# Fitting a minibinder to pathogenesis-related protein 1

The surface our binder covers on pathogenesis-related protein 1, from the Brassicaceae, is built around an exposed beta strand. A methionine from a nearby loop and a tryptophan on the strand offer nonpolar surface, while a neighboring helix adds aromatic rings and a negatively charged glutamate.

The target sequence: MSFFGYSFIVVALFSDLTQAYRHTPAQPPKANANGDVKPQETLAVHNKARAMVGVGPMVWNETLATYAQNYAHERARDCAMKHSSGPFGENLAAGWGTMSGPVATEYWMTEKENYDYDSNTCGGGDGVCGHYTQIVWRDSVRVGCGSVRCKNDEYIWVICSYDPPGNYIGQRPY

The starting minibinder, 67 residues long: MKKRYYQVNFKNPDKSATIELEEGNPEAILSLREGKDISTFIIDRETAKSPEKLHELFNGEVVAIIA

Modelled complex:
Amino acid sequence: MSFFGYSFIVVALFSDLTQAYRHTPAQPPKANANGDVKPQETLAVHNKARAMVGVGPMVWNETLATYAQNYAHERARDCAMKHSSGPFGENLAAGWGTMSGPVATEYWMTEKENYDYDSNTCGGGDGVCGHYTQIVWRDSVRVGCGSVRCKNDEYIWVICSYDPPGNYIGQRPY
Amino acid sequence: MKKRYYQVNFKNPDKSATIELEEGNPEAILSLREGKDISTFIIDRETAKSPEKLHELFNGEVVAIIA
Repeated sequence: MSFFGYSFIVVALFSDLTQAYRHTPAQPPKANANGDVKPQETLAVHNKARAMVGVGPMVWNETLATYAQNYAHERARDCAMKHSSGPFGENLAAGWGTMSGPVATEYWMTEKENYDYDSNTCGGGDGVCGHYTQIVWRDSVRVGCGSVRCKNDEYIWVICSYDPPGNYIGQRPY
Repeated sequence: MKKRYYQVNFKNPDKSATIELEEGNPEAILSLREGKDISTFIIDRETAKSPEKLHELFNGEVVAIIA
């Protein structure tokens, strides 16, 4: 079962997860010290979006942030846009120039114009909105993010993890 | 078959692309919007998942990719 914006998160519920998450104890170097996540600002952009649709704020969660940062370190080897397949909701972004946690959040929020609340569909037939709907998902109350710089600092890879996960098929975000 | 969609953002805000990936398919479908015009291309899955390769494919015009 796949929901277009939803499937990035819930796909992890299938049998492929029985082998999920074998992490080596060797961690990538401490490349995360550049401050690209900006936790307070990233949380503020999320909560501004949630307030605009009448949804309560998320709180920053250190367990989610650690999960997200560890996965970002794992991805640093190739910086592929590959979801972690873990138990959390998840948004990914990569970008050149001024990418950061809050900028990634603004990119995900561009999907707001694709979301039609009355029909609970994306794009009137041709859009993607699952990154937006995850941000404004009422029951997702915790967020944590990580980042890594890629290709000699040419671009930045960002992940945010959400708990509980959102984007359940057939449910409205709010 | 499960499908996933990535969005590609460009320096030119009138340009955008989506990439449709299907589990198990070695190819992905890139749909490029330029104003009202939509063009469709087949790209390999590794290119679709690689920010670096997508950036090179579009001559450095990509500013962000979301997935």

The binder lays its fifth strand along the target's strand, making backbone hydrogen bonds to target Leu92, Ala94 and Trp96. Its second helix sits against target Trp96, Lys151 and Tyr155, and its first strand reaches target Met81, Tyr107, Glu111 and Val128.

All structures and binding changes here are computed predictions, not laboratory observations. Each round mutates the current lead, the best design so far, and compares the variant with it.

## The fifth strand and the second helix

Round 1 tries A67F at the binder's C terminus. Ala67 rests against target Met81 and Leu92, and its backbone hydrogen-bonds to Leu92 and His131. The mutation is predicted to weaken binding sharply. The variant has no reliable bound position, which suggests that a phenyl ring cannot fit where the methyl group sits.

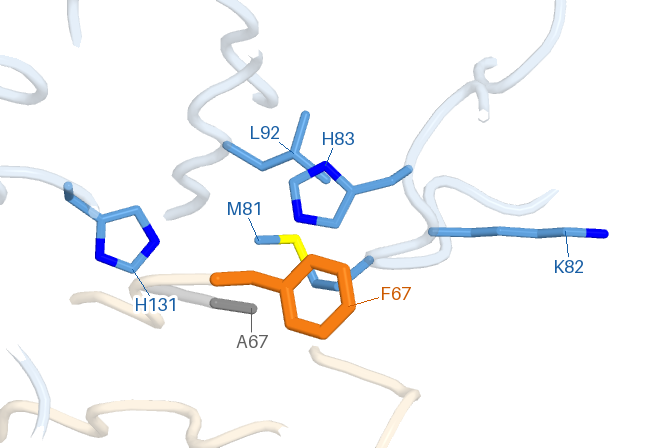
A67F, with the old side chain in gray, the new one in orange, and target Met81, Lys82, His83, Leu92 and His131 in blue. Each close-up shows one of several predicted models, with close polar atoms joined by dashes; the text goes by what most predictions agree on, which may be fewer bonds.

Round 2 makes E52I in the second helix, where Glu52 forms a salt bridge with target Lys151. After this mutation, the target is expected to be bound less well than by the current lead. Ile52 touches target Lys151 and Tyr155, but the binder shifts, and its Pro51 and Ile65 lose contact with target Trp96. The new packing probably fails to repay those losses and the missing charge pair.

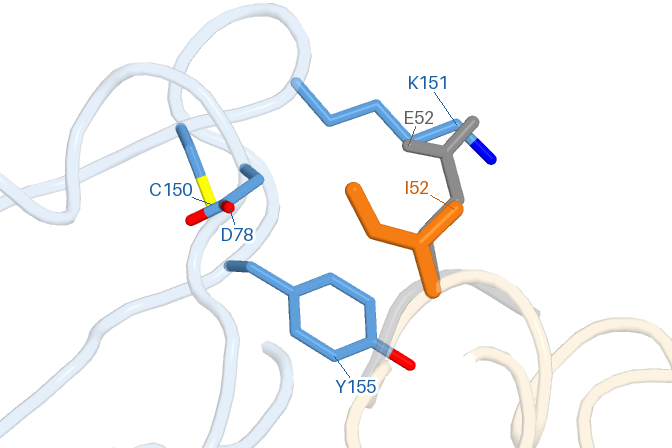
E52I beside target Lys151 and Tyr155.

Round 3 replaces the same salt-bridging glutamate with glycine, E52G. The predicted affinity trails that of the current lead. Gly52 only grazes target Trp96 and Tyr155. Glycine can destabilize a helix, but the simplest explanation covering both replacements is that target Lys151 loses an acidic partner.

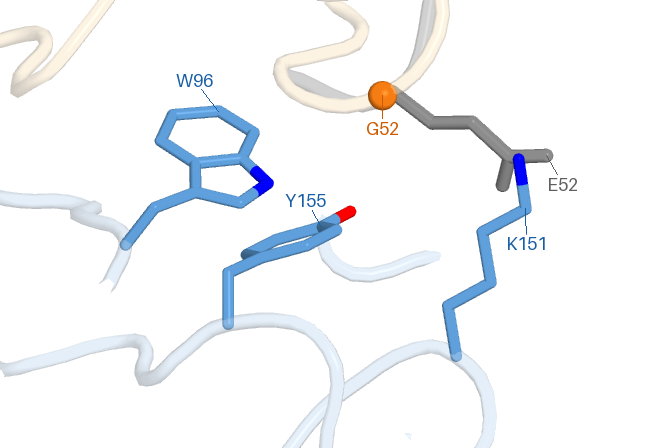
E52G with target Trp96, Lys151 and Tyr155.

Round 4 tests V62E in the loop before the fifth strand, where Val62 leans on target Trp96. In the model, this variant performs far worse than the current lead. No convincing complex emerges, perhaps because a carboxylate, which prefers water, is a poor cover for the tryptophan ring.

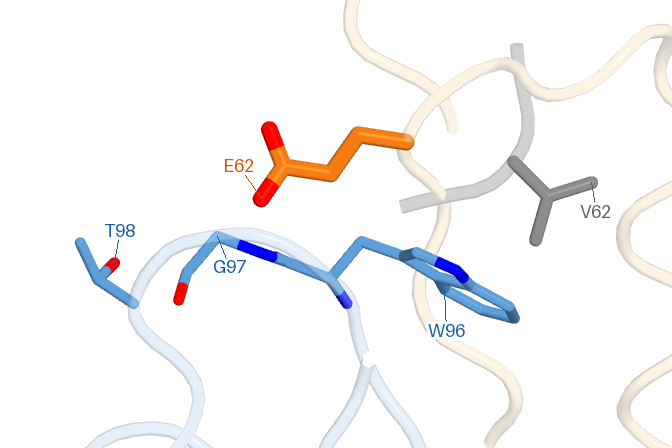
V62E laid onto the earlier design's pose, near target Trp96, Gly97 and Thr98.

Round 5 moves one residue along with V63F. Val63 pairs with target Trp96 through a backbone hydrogen bond. The mutation greatly weakens predicted binding, and the binder's placement becomes uncertain. A bulky, rigid ring may interfere with the strand pairing, though there are no trustworthy contacts to show it.

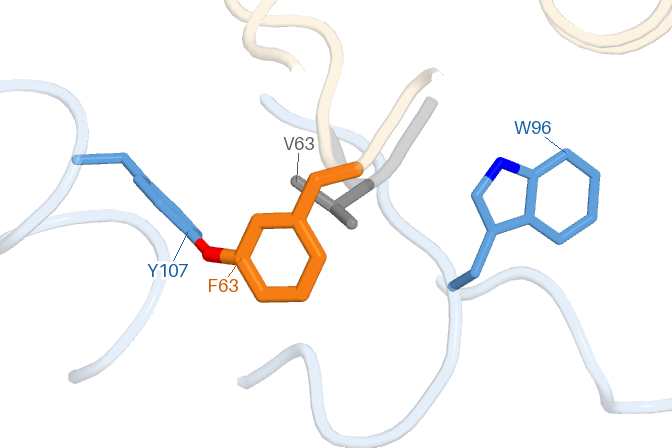
V63F with target Trp96 and Tyr107.

Round 6 makes P51Y in the second helix. Pro51 nestles among target Met81, Ala94, Trp96 and Tyr155. With tyrosine there, the target is predicted to be bound much more weakly than by the current lead. The model cannot place the variant with confidence, plausibly because tyrosine overfills a hollow that suits proline's compact ring. The starting design remains the current lead.

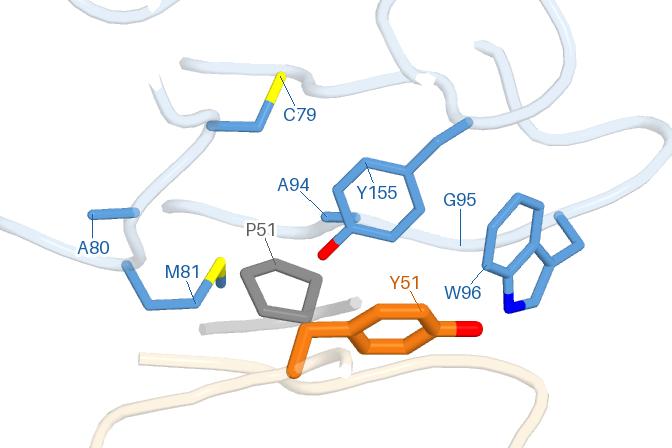
P51Y among target Met81, Ala94, Trp96 and Tyr155.

## Around the target's Met81

Round 7 tries Y6Q in the first strand. Binder Tyr6 lies against target Met81 and hydrogen-bonds to its backbone. The computed affinity exceeds that of the current lead. Yet Gln6 hardly reaches Met81, and a salt bridge between binder Glu56 and target Lys151 disappears, so the contacts do not explain the gain. Y6Q is carried forward.

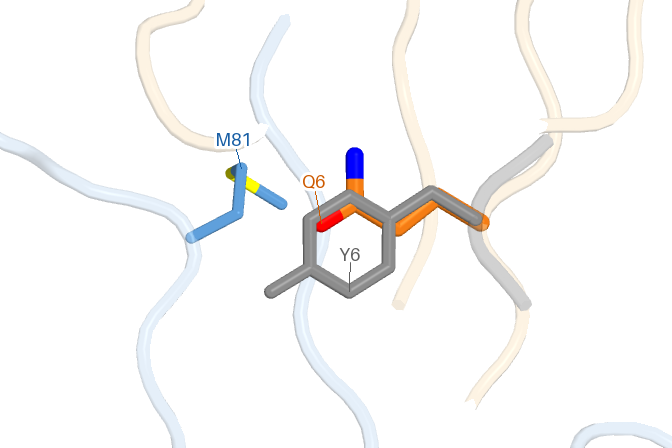
Y6Q next to target Met81.

Round 8 changes that glutamine, with its faint contact to target Met81, through Q6K. The variant is predicted to perform far worse than the current lead and has no dependable docking arrangement. Lysine's positive charge may be less welcome beside this loop than neutral tyrosine or glutamine, but that is a guess.

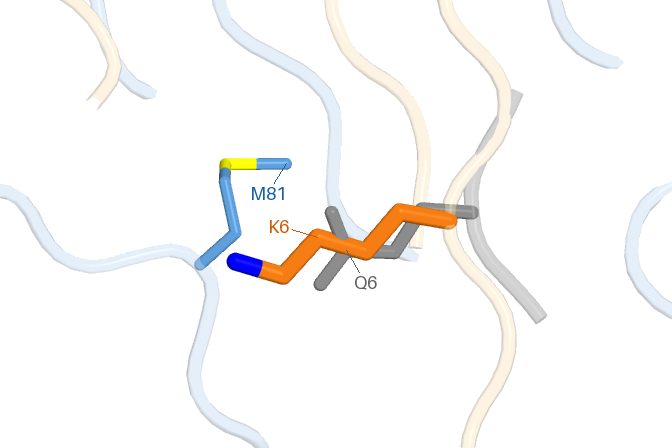
Q6K next to target Met81.

Round 9 returns to the C terminus with A67I, replacing the alanine tucked against target Met81 and Leu92. The mutation severely weakens modelled binding. As with phenylalanine, no credible bound position is found. An aromatic and a branched aliphatic side chain fare alike, which points to size as the likely problem.

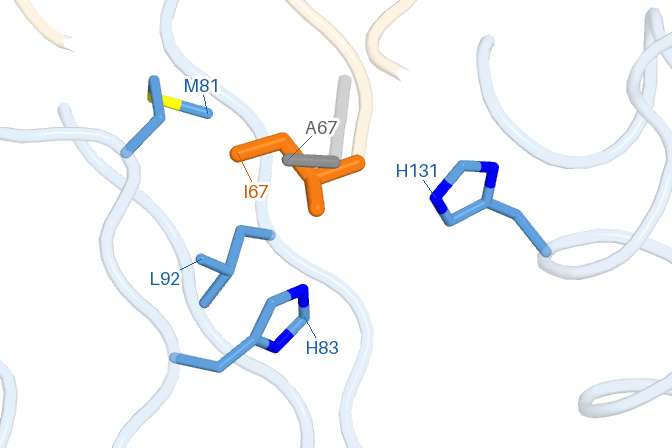
A67I laid onto the earlier design's pose, with target Met81, His83, Leu92 and His131.

Round 10 tests P51K. In the current lead, Pro51 touches target Cys79 as well as Met81, Ala94, Trp96 and Tyr155. Following the mutation, the target is expected to be bound far less well. The geometry of the complex is again unresolved. Lysine and tyrosine are both longer than proline and end in polar groups, so both probably suit this snug, mostly nonpolar site poorly.

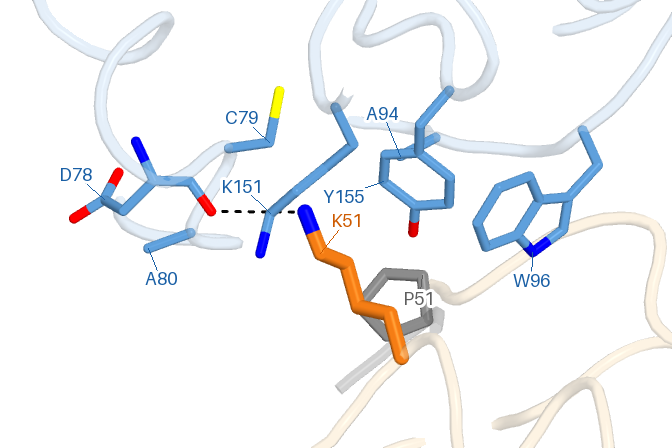
P51K among target Cys79, Ala94, Trp96, Lys151 and Tyr155.

## The first strand and the first helix

Round 11 makes Q7R. Binder Gln7 hydrogen-bonds to target Glu111 in the starting design, but in the current lead it only brushes Glu111, Asn114 and Val128. The predicted affinity with arginine far exceeds that of the current lead.

Arg7 forms a salt bridge with target Glu111, hydrogen-bonds to Thr110 and the backbone of Tyr107, and lies against Glu111 and Val128. Arginine's reach and its positively charged tip, rich in hydrogen-bond donors, seem well matched to this helix. Binder Ile66 gives up a contact with target Ala93, apparently a small price. Q7R joins Y6Q in the current lead.

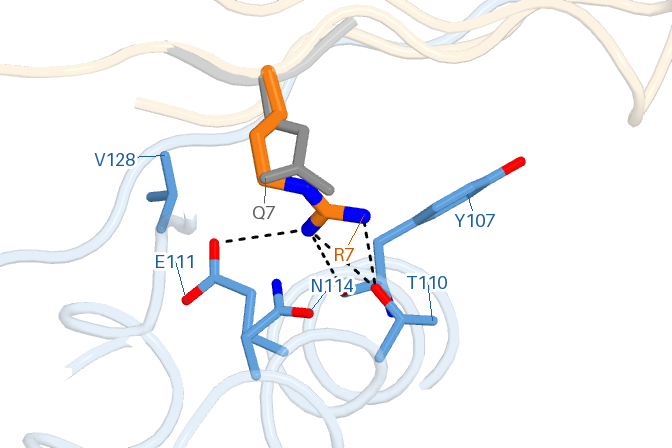
Q7R with target Tyr107, Thr110, Glu111, Asn114 and Val128.

Round 12 pairs N9F in the first strand with K49E in the first helix. Asn9 touches target Tyr107, while Lys49 sits against target Lys82 and shares a backbone hydrogen bond with Met81. In the prediction, the double variant outperforms the current lead.

Both new residues keep the same partners. Elsewhere, binder Arg4 gains a hydrogen bond to the target's Met81 backbone, binder Ile66 regains target Ala93, and binder Arg7 loses its bond to target Tyr107. Phenylalanine may pack better against the tyrosine ring, and glutamate may relieve repulsion between two lysines, but neither mutation is tested alone. Both are carried forward.

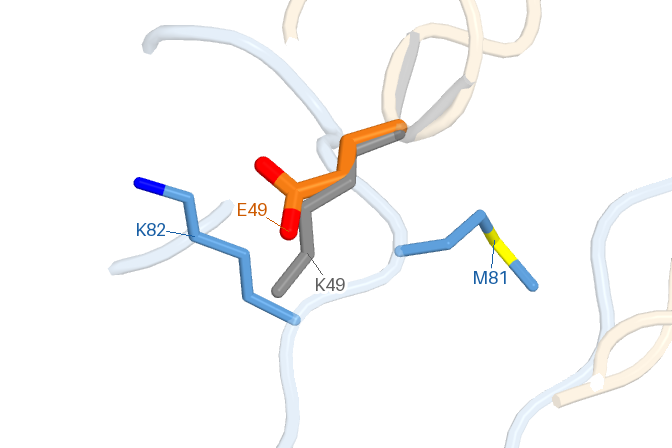
K49E beside target Met81 and Lys82.

Round 13 tries R4Y. Besides its bond to the target's Met81 backbone, Arg4 contacts target His83. The mutation leaves predicted binding about unchanged. Tyr4 loses the hydrogen bond and merely skims His83, suggesting that these contacts contribute little. The current lead keeps Arg4.

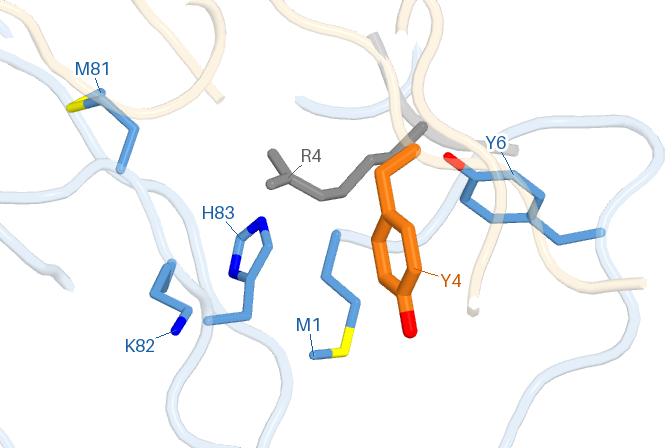
R4Y near target Met81, Lys82 and His83.

Round 14 combines E49M with I65L in the fifth strand. Glu49 touches target Lys82 and bonds backbone to backbone with Met81. Ile65 contacts target Met81 and Trp96 and pairs with the backbone of Ala94. With both mutations, the target is predicted to be bound about as well as by the current lead.

Met49 and Leu65 preserve all those contacts, although binder Arg4 loses its hydrogen bond. Backbone bonds can survive a change of side chain, and leucine resembles isoleucine, which may explain the tolerance. Neither mutation is kept.

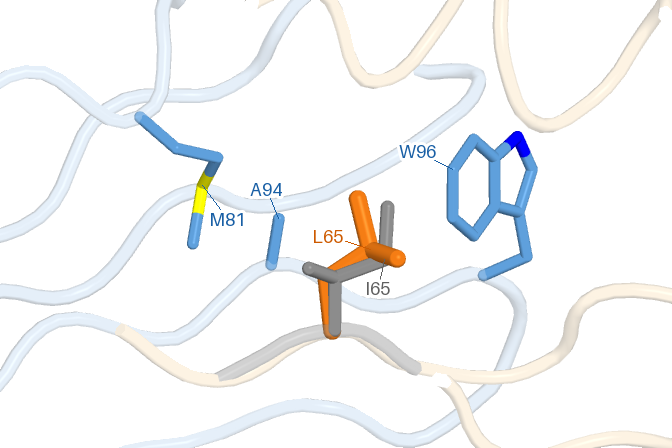
I65L with target Met81, Ala94 and Trp96.

Round 15 makes Y5R, where binder Tyr5 rests on target Val128. The computed affinity roughly equals that of the current lead. Arg5 still touches Val128, and a salt bridge appears between binder Glu49 and target Lys82. Arginine's hydrocarbon stem can probably stand in for the ring at this contact. Tyr5 stays.

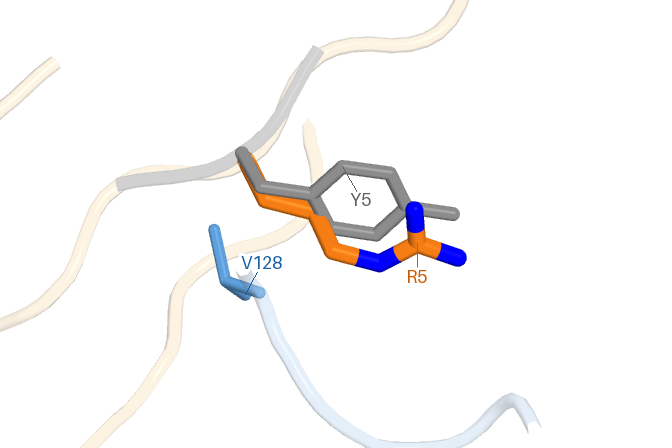
Y5R against target Val128.

## Along the paired strands

Round 16 tests V63M, at the valine whose backbone pairs with target Trp96. The modelled variant performs on par with the current lead and is not adopted. Met63 retains the backbone bond. Flexible methionine may adapt where rigid phenylalanine cannot, though the two are tested in different leads.

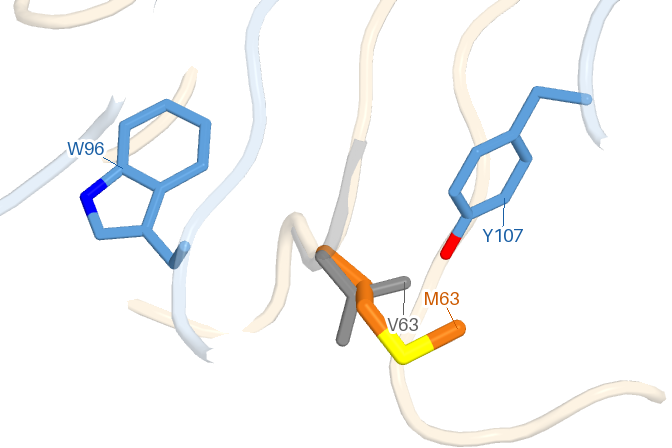
V63M with target Trp96 and Tyr107.

Round 17 combines E49A and A64L. Glu49 contacts target Lys82 and the Met81 backbone, and Ala64 touches target Tyr107. Together the mutations leave predicted binding essentially where it is.

Ala49 keeps the backbone bond but loses Lys82, while Leu64 reaches target Gly95 and Met99 as well as Tyr107. Binder Arg4 loses its hydrogen bond, and binder Ile66 its contact with target Ala93. Gains and losses may cancel, or each may matter little. The current lead is unchanged.

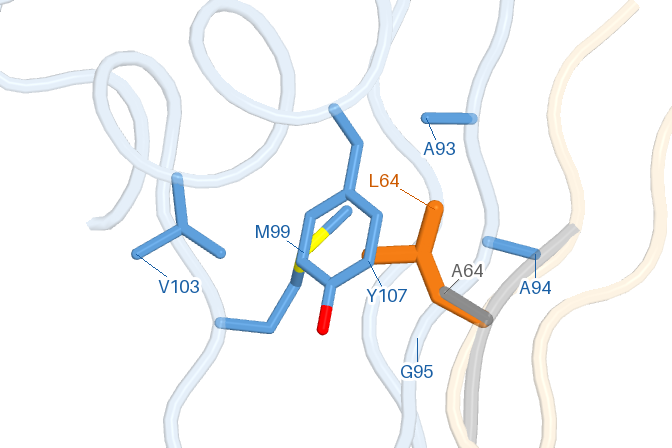
A64L among target Gly95, Met99 and Tyr107.

Round 18 pairs V62W with A67V. Val62 lies against target Trp96, and Ala67 against target Met81 and Leu92. After these mutations, the target is expected to be bound far worse than by the current lead.

Trp62 adds contacts with target Ala94 and Gly95, and Val67 adds target His83 while keeping its backbone bonds. New polar contacts appear elsewhere, but binder Pro51 loses target Ala94 and Trp96, and binder Arg4 its hydrogen bond. The extra bulk may lever the proline out of its seat. Crowding would fit the other results at position 67, but either mutation could be responsible, and neither is kept.

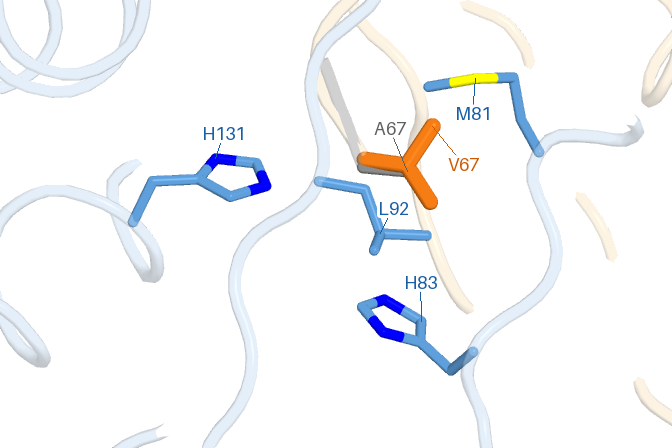
A67V with target Met81, His83, Leu92 and His131.

## What this surface wants from a binder

The best design overall comes from round 12. It carries Y6Q, Q7R, N9F and K49E, and is predicted to bind far better than the start.

Its sequence: MKKRYQRVFFKNPDKSATIELEEGNPEAILSLREGKDISTFIIDRETAESPEKLHELFNGEVVAIIA

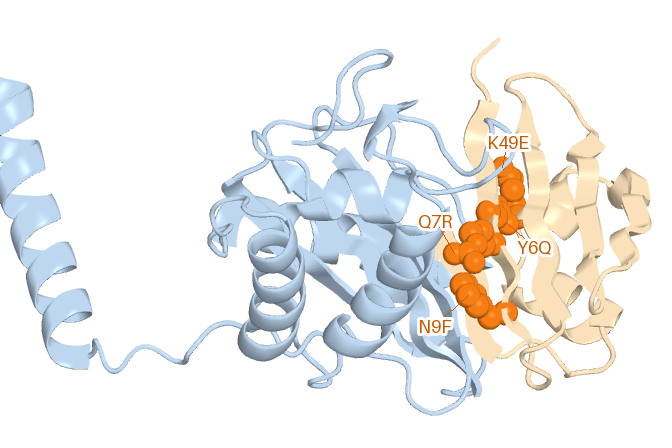
The final complex, with the target in pale blue, the binder in pale orange and the side chains that differ from the start as orange spheres.

The predictions favor a binder strand that pairs with the target through the backbones of positions 63, 65 and 67, with Ile66 against target Ala93, Tyr107, Trp108 and His131. Around that pairing they favor compact nonpolar side chains: proline at 51, valine at 62 and alanine at 67. Glutamate is preferred to isoleucine or glycine at 52, beside target Lys151, although the final model shows packing there without the salt bridge.

On the binder's first strand, the clearest preference is arginine at 7, facing target Thr110 and Glu111. Glutamine is favored at 6 for reasons the contacts leave open, and phenylalanine at 9 is supported together with glutamate at 49. Binder positions 4 and 5 look more forgiving, as do 49, 64 and 65 within the pairs tested, and 63 accepts methionine.

The predictions argue against larger side chains at 51 and 67, glutamate at 62, phenylalanine at 63 and lysine at 6. They favor keeping the center of the interface compact and closely fitted, with a long, positively charged side chain reaching the glutamate on the target's helix.